Scientist: A tryptophan sits among the helices of this site on a HigA family antidote protein from Pseudomonadota.

The target is MMHNPPHPGELLRDEVIGALDLSVTEAASRLAMSRVALSRVLNGKAGISPDLAVRLEQAGASTARAWLAMQANYDLWCAMQHKQPPVRRLQDATDETGTADAYGHA

The starting nanobody is QVQLVQSGGGLVQAGGSLRLSCAASVRLLSIIPMGWYRQAPGKQRELVADILFASYINYADSGKGRFTISRDNAKNTVYLQMNRLKPEDTAVYYCHADLGSRYGGEAWGQGTQVTVSS

A model of the two together, with the target as the first chain:
């Protein structure tokens, strides 16, 4: 997993919109969304939604799967930076007994 | 429509290095996924490395630590630097780009033979 990945909205801002020399207003119009909604994504205040990812692919900017993968990596990294409450395993361990009574889960 | 033209393969002794190159026939946005796959005789084609953007790189375990993928967006070219080559790296290497539905899906390079002699 990538350490400290950039927010995918920053890549959209710099490597697509900036690289194509589009205004945020024009990019939002072409992506069928409000300028405010797009601006939040470009500034890392909102994620790349599946709908936006599909529109980006339709607009010729990579694939929806690539955008969602970048978003998932970012979200996972952020979640790993937070302290989580204590959790218990969902299934009891059986590997110390040598029996098959709990063996068979992934 | 989009053509990927590969170069840089060949025969090399174990422990040696090769650099593979793959140039796209048209300018691609820097965020278009590109990568390298390989296929040894009798085996399925497998991922070697891919790069979505400068910070988003994946390597298969078989080449991790020895292979480096990089991308020169100004030249529309992706590279695979292969160091400390082993006979098991012998395969045909294919460049790949995932262009998305707007541009006809996936593009593949013609393939380049890499042969590593012991």
């Amino acid at each position: 997993m990538m350490h400290n990945p950039p927010h995918p909205g920053e890549l959209l801002r710099d490597e697509v919109i900036g690289a194509l020399d589009l205004s945020v207003t024009e990019a939002a119009s072409r992506l069928a969304m409000s300028r405010v909604a797009l601006s939040r994504v470009l500034n890392g205040k909102a994620g790349i939604s599946p709908d936006l990812a599909v529109r980006l692919e339709q607009a010729g900017a990579s694939t929806a799967r690539a955008w969602l993968a970048m978003q998932a990596n970012y979200d996972l990294w952020c979640a790993m930076q937070h302290k989580q409450p204590p959790v218990r395993r969902l299934q009891d361990a059986t590997d110390e007994t040598g029996t098959a009574d709990a063996y068979g889960h992934a | 429509q989009v053509q990927l033209v590969q170069s840089g393969g060949g025969l090399v002794q174990a422990g040696g290095s090769l650099r593979l190159s793959c140039a796209a026939s048209v300018r691609l946005l820097s965020i278009i996924p590109m990568g390298w796959y390989r296929q040894a005789p009798g085996k399925q084609r497998e991922l070697v490395a891919d790069i979505l953007f400068a910070s988003y790189i994946n390597y298969a375990d078989s080449g991790k630590g020895r292979f480096t993928i990089s991308r020169d967006n100004a030249k529309n070219t992706v590279y695979l630097q292969m160091n400390r080559l082993k006979p098991e790296d012998t395969a045909v290497y294919y460049c790949h780009a995932d262009l998305g539905s707007r541009y006809g899906g996936e593009a593949w390079g013609q393939g380049t033979q890499v042969t590593v002699s012991s």

Colleague: Numbering runs sequentially along each chain, so that tryptophan is the target's W67. Every verdict on binding comes from a predicted interface score, and the structures are also computed, not measured.

Scientist: What about D98G with G100Y in the binder's CDR3? D98 rests against target T63, while G100 grazes target E57, S62 and T63.

Colleague: That candidate scores far below the starting design, our baseline. No reliable pose emerges. Losing the aspartate or adding a bulky ring could be responsible.

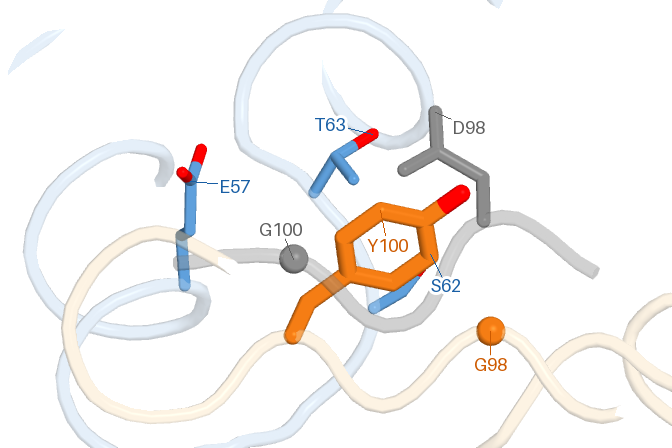
D98G and G100Y near target E57, S62 and T63, with old side chains gray, new ones orange and target residues blue. Here and below, any dashes link polar atoms that lie close in one sampled model; only those that persist from model to model count as bonds in the text.

Scientist: And S101D? This CDR3 serine hydrogen-bonds to target E57 through both backbone and side chain.

Colleague: It underperforms in silico. The aspartate loses both bonds, plausibly because two carboxylates repel where a hydroxyl could donate.

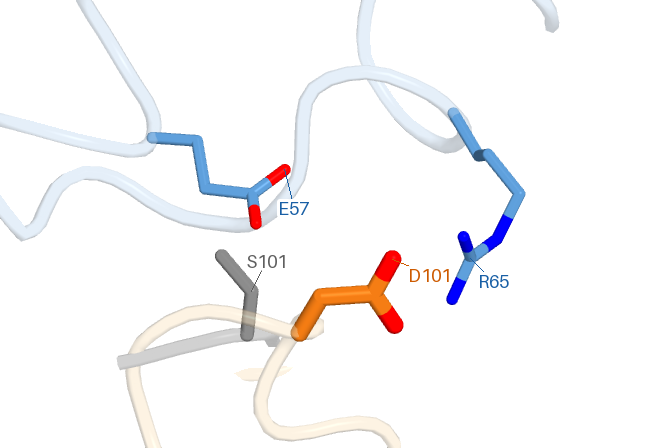
S101D with target E57 and R65, the old binder overlaid on the new pose.

Scientist: In CDR1, I31 lies against target V16, S62 and W67, with a backbone bond to S62. What does I31N do?

Colleague: It is predicted to boost binding and becomes the baseline. N31 keeps only the backbone bond, but the pose shifts. Binder S30 pairs backbones with target S62, and binder F53 reaches target W67. Removing the greasy side chain may allow this seating.

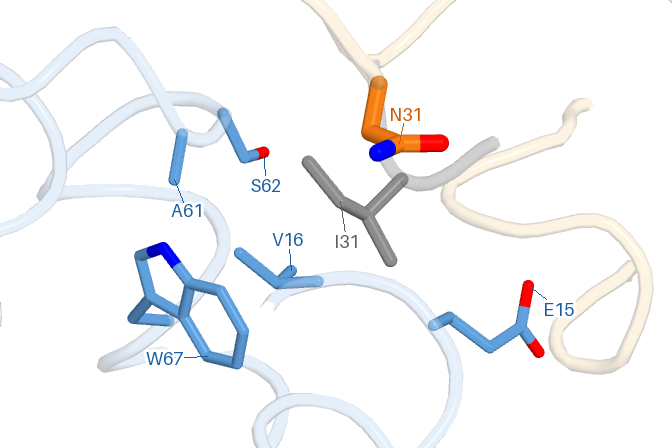
I31N among target E15, V16, A61, S62 and W67.

Scientist: How does A54G fare in CDR2, where the alanine's backbone bonds to target E15?

Colleague: It is a poorer predicted binder. That bond goes, as does the pairing of binder S30 with target S62. Glycine may leave the loop too flexible.

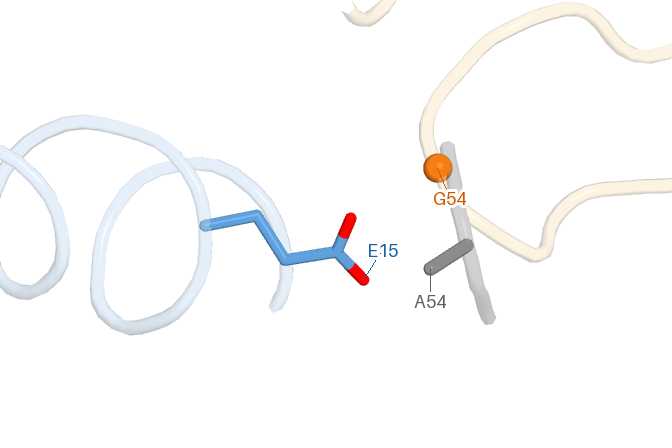
A54G beside target E15.

Scientist: CDR1's I32 leans on target S62. What happens with I32S?

Colleague: The candidate outperforms the baseline in silico and replaces it. Serine only brushes S62, and no new contact explains the gain.

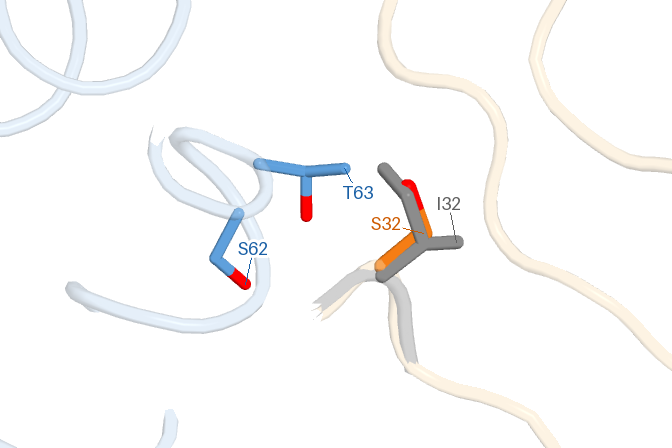
I32S near target S62 and T63.

Scientist: Y56 in CDR2 touches target M2, P6, L11 and M70 and hydrogen-bonds to N73. What about Y56R?

Colleague: It is far inferior by the score. Arginine retains only P6 and L11. A flexible, charged chain probably cannot supply both the broad nonpolar face and the well-placed hydroxyl.

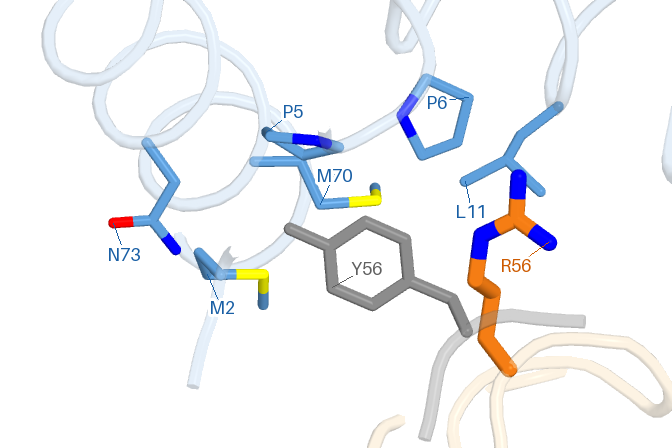
Y56R among target M2, P5, P6, L11, M70 and N73.

Scientist: Suppose N31I comes with Y103R. N31 has its backbone bond to target S62, and CDR3's Y103 has no lasting contact.

Colleague: The pair is predicted to diminish binding sharply. I31 keeps the bond and touches target A61, but binder S30 loses its backbone bonds to target G60 and S62. That fits the earlier preference for asparagine, though R103, also without steady contact, could share the blame.

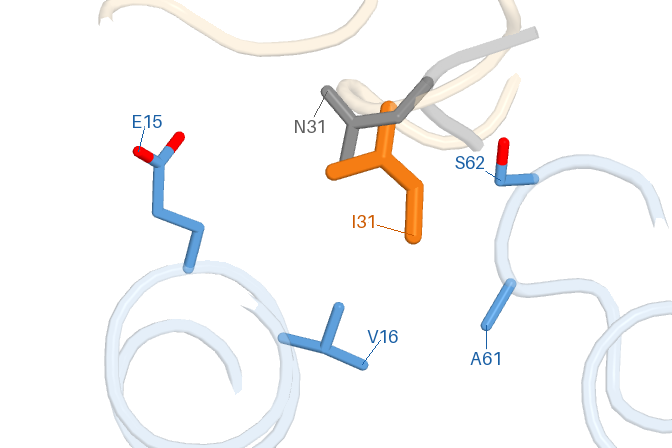
N31I near target E15, V16, A61 and S62.

Scientist: And S32F, where the serine just skims target S62?

Colleague: It scores below the baseline. Phenylalanine presses on target S62 and T63, while binder S30 loses both backbone bonds and binder D98 loses its bond to T63. The ring likely crowds this target loop.

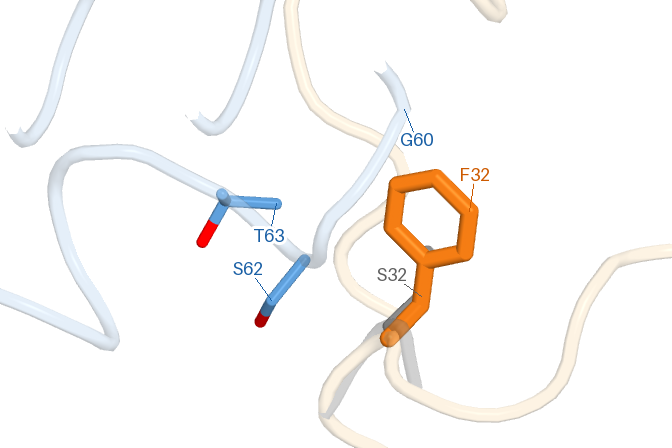
S32F beside target G60, S62 and T63.

Scientist: What of L29Q with L52I? CDR1's L29 lightly touches target E57, G60, S62 and T63, and CDR2's L52 sits on target A66 and M70.

Colleague: This candidate is superior by the score, so both edits carry forward. Q29 bonds to the backbone of E57 and S62 and rests on G60, while I52 keeps leucine's partners. An amide suits exposed backbone, making glutamine the likelier contributor, but neither edit appears alone.

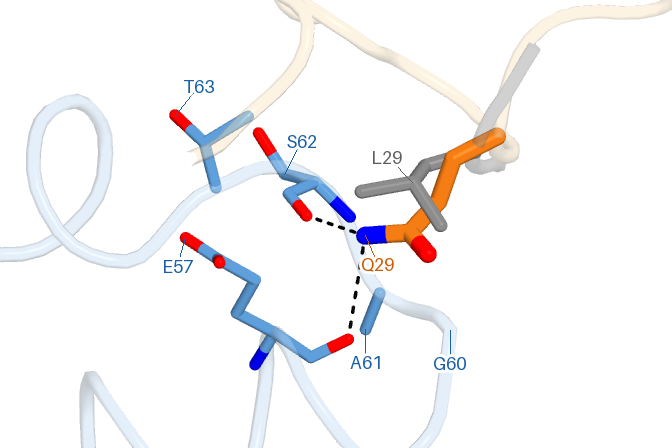
L29Q with target E57, G60, A61, S62 and T63.

Scientist: F53 in CDR2 now nestles against target L11, E15, V16, W67 and M70. How does F53Y do?

Colleague: It underperforms the baseline in silico. Tyrosine gains target S62 but gives up L11 and M70. Its hydroxyl may displace the ring from this mostly nonpolar patch.

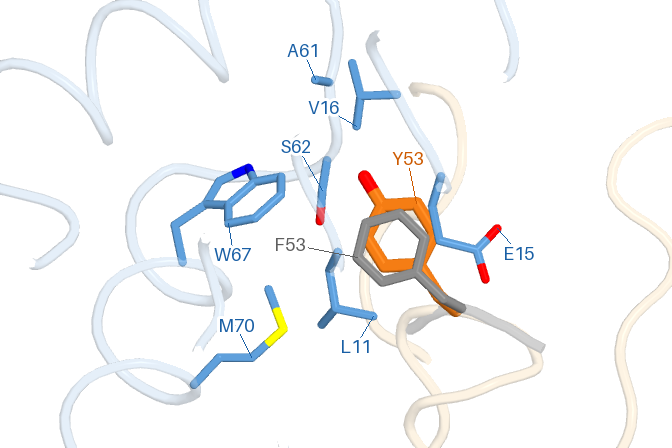
F53Y among target L11, E15, V16, A61, S62, W67 and M70.

Scientist: And F53N, replacing that same ring with an amide?

Colleague: It is a much poorer predicted binder. Asparagine scarcely reaches target L11 and M70, the pose shifts, and several hydrogen bonds elsewhere give way. The patch seems to need a large, nonpolar side chain.

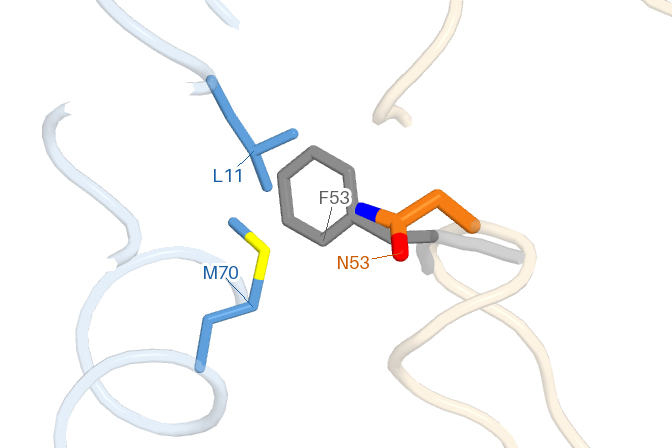
F53N near target L11 and M70, the old binder overlaid on the new pose.

Scientist: Binder S30 pairs its backbone with that of target S62. What does S30G change?

Colleague: The score is essentially level, so serine stays. Glycine makes the same bond, suggesting the side chain matters little.

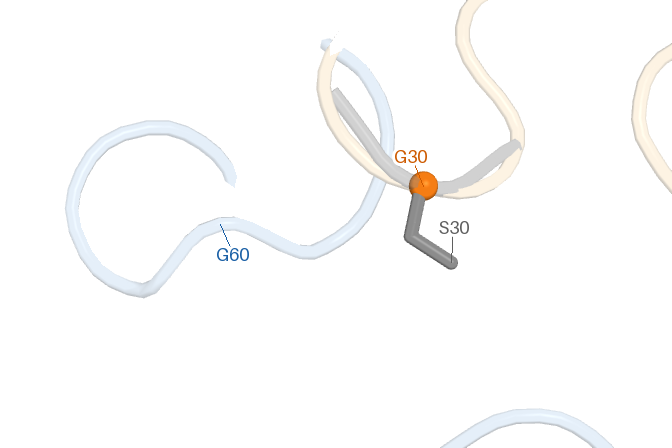
S30G near target G60.

Scientist: Consider S32N with Y56R. S32 grazes target S62 and T63, while Y56 has its four nonpolar partners and its bond to target N73.

Colleague: Together they score far below the baseline. N32 touches as lightly as serine, while R56 keeps only target M2 and M70. Arginine is the probable cause, given its result alone.

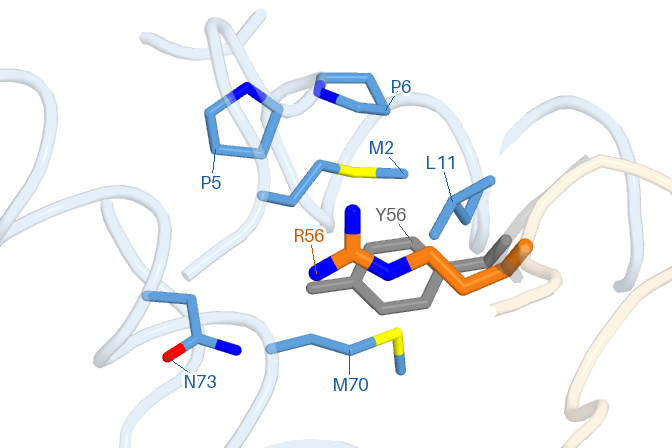
Y56R with target M2, P5, P6, L11, M70 and N73.

Scientist: What about S55N in CDR2, where serine hydrogen-bonds to target E15?

Colleague: Predicted binding is about unchanged, and the edit is not kept. Asparagine preserves the bond and adds some contact with E15, so either donor seems adequate.

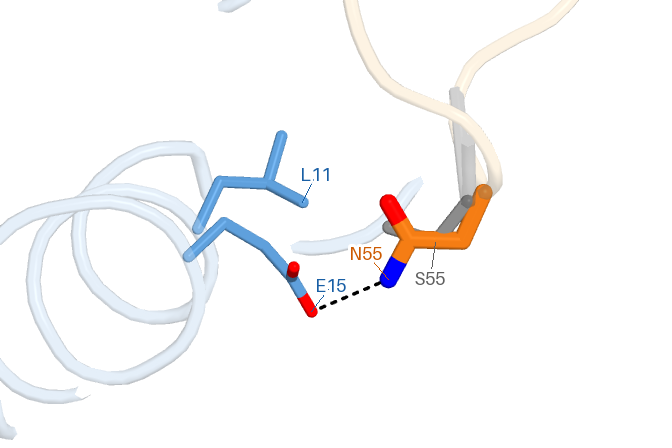
S55N beside target L11 and E15.

Scientist: And G100D, where CDR3's glycine hardly meets target E57 and T63?

Colleague: It scores about even, so glycine remains. Aspartate brings a like charge close to E57, but binder D98 gains a salt bridge to target R65, and binder G105 a backbone bond to it. These effects may cancel.

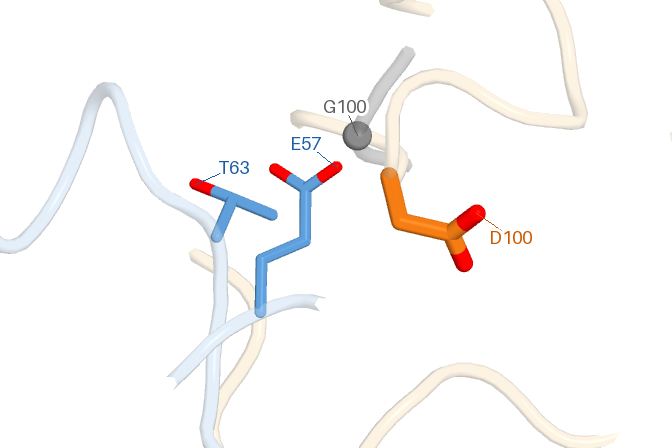
G100D near target E57 and T63.

Scientist: Y56F removes the hydroxyl from the ring that touches target M2, P6, L11 and M70 and bonds to N73. What follows?

Colleague: The candidate underperforms heavily in silico. All four nonpolar contacts survive, but the N73 bond is gone, along with binder P33's contact with target T63. The hydroxyl appears to matter greatly, perhaps by fixing the ring's position.

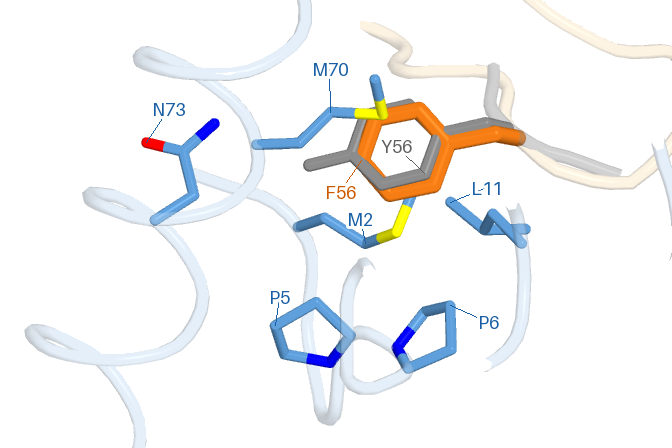
Y56F among target M2, P5, P6, L11, M70 and N73.

Scientist: How about S32I, given serine's faint contact with target S62 and T63?

Colleague: The two are comparable by the score, and serine stays. Isoleucine rests on T63. Serine's earlier advantage evidently depends on context, which now includes binder Q29 and I52.

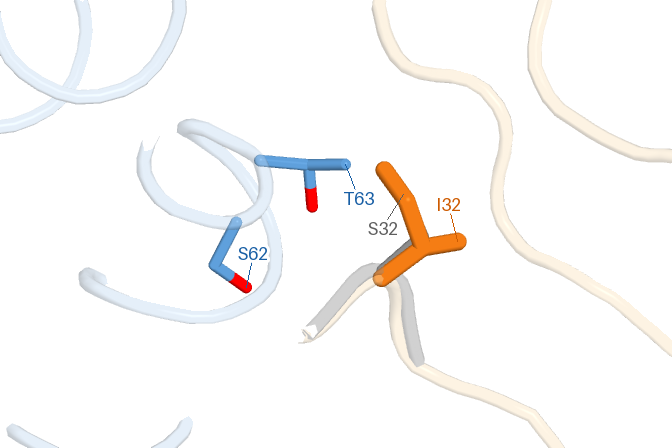
S32I beside target S62 and T63.

Scientist: Which design comes out best overall?

Colleague: The one carrying L29Q, I31N, I32S and L52I. It scores far above the start, with a confidently predicted interface.

Its sequence is QVQLVQSGGGLVQAGGSLRLSCAASVRLQSNSPMGWYRQAPGKQRELVADIIFASYINYADSGKGRFTISRDNAKNTVYLQMNRLKPEDTAVYYCHADLGSRYGGEAWGQGTQVTVSS

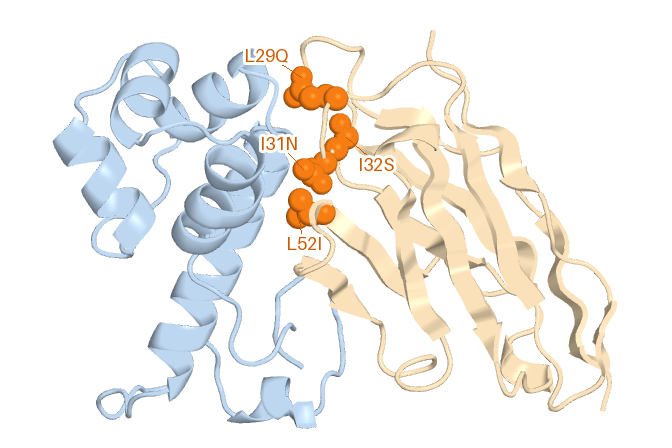
The final complex, with the target pale blue, the binder pale orange and side chains differing from the start as orange spheres.

Scientist: So what does this target want from a binder?

Colleague: The predictions favor two aromatic anchors in CDR2. Phenylalanine at binder position 53 covers target L11, V16, W67 and M70, and tyrosine at 56 combines nonpolar contact with a bond to target N73. Beside them, an aliphatic residue at 52 covers target A66 and M70, and a polar donor at 55 meets target E15.

In CDR1, they favor hydrogen bonds to the target loop around S62, with glutamine at binder position 29, asparagine at 31 and an undisturbed backbone at 30. In CDR3, binder D98 and S101 bond to target T63 and E57.

They disfavor replacing either anchor, even with a close relative, as well as a bulky ring at binder position 32, glycine at 54, an acid at 101, and D98G combined with G100Y.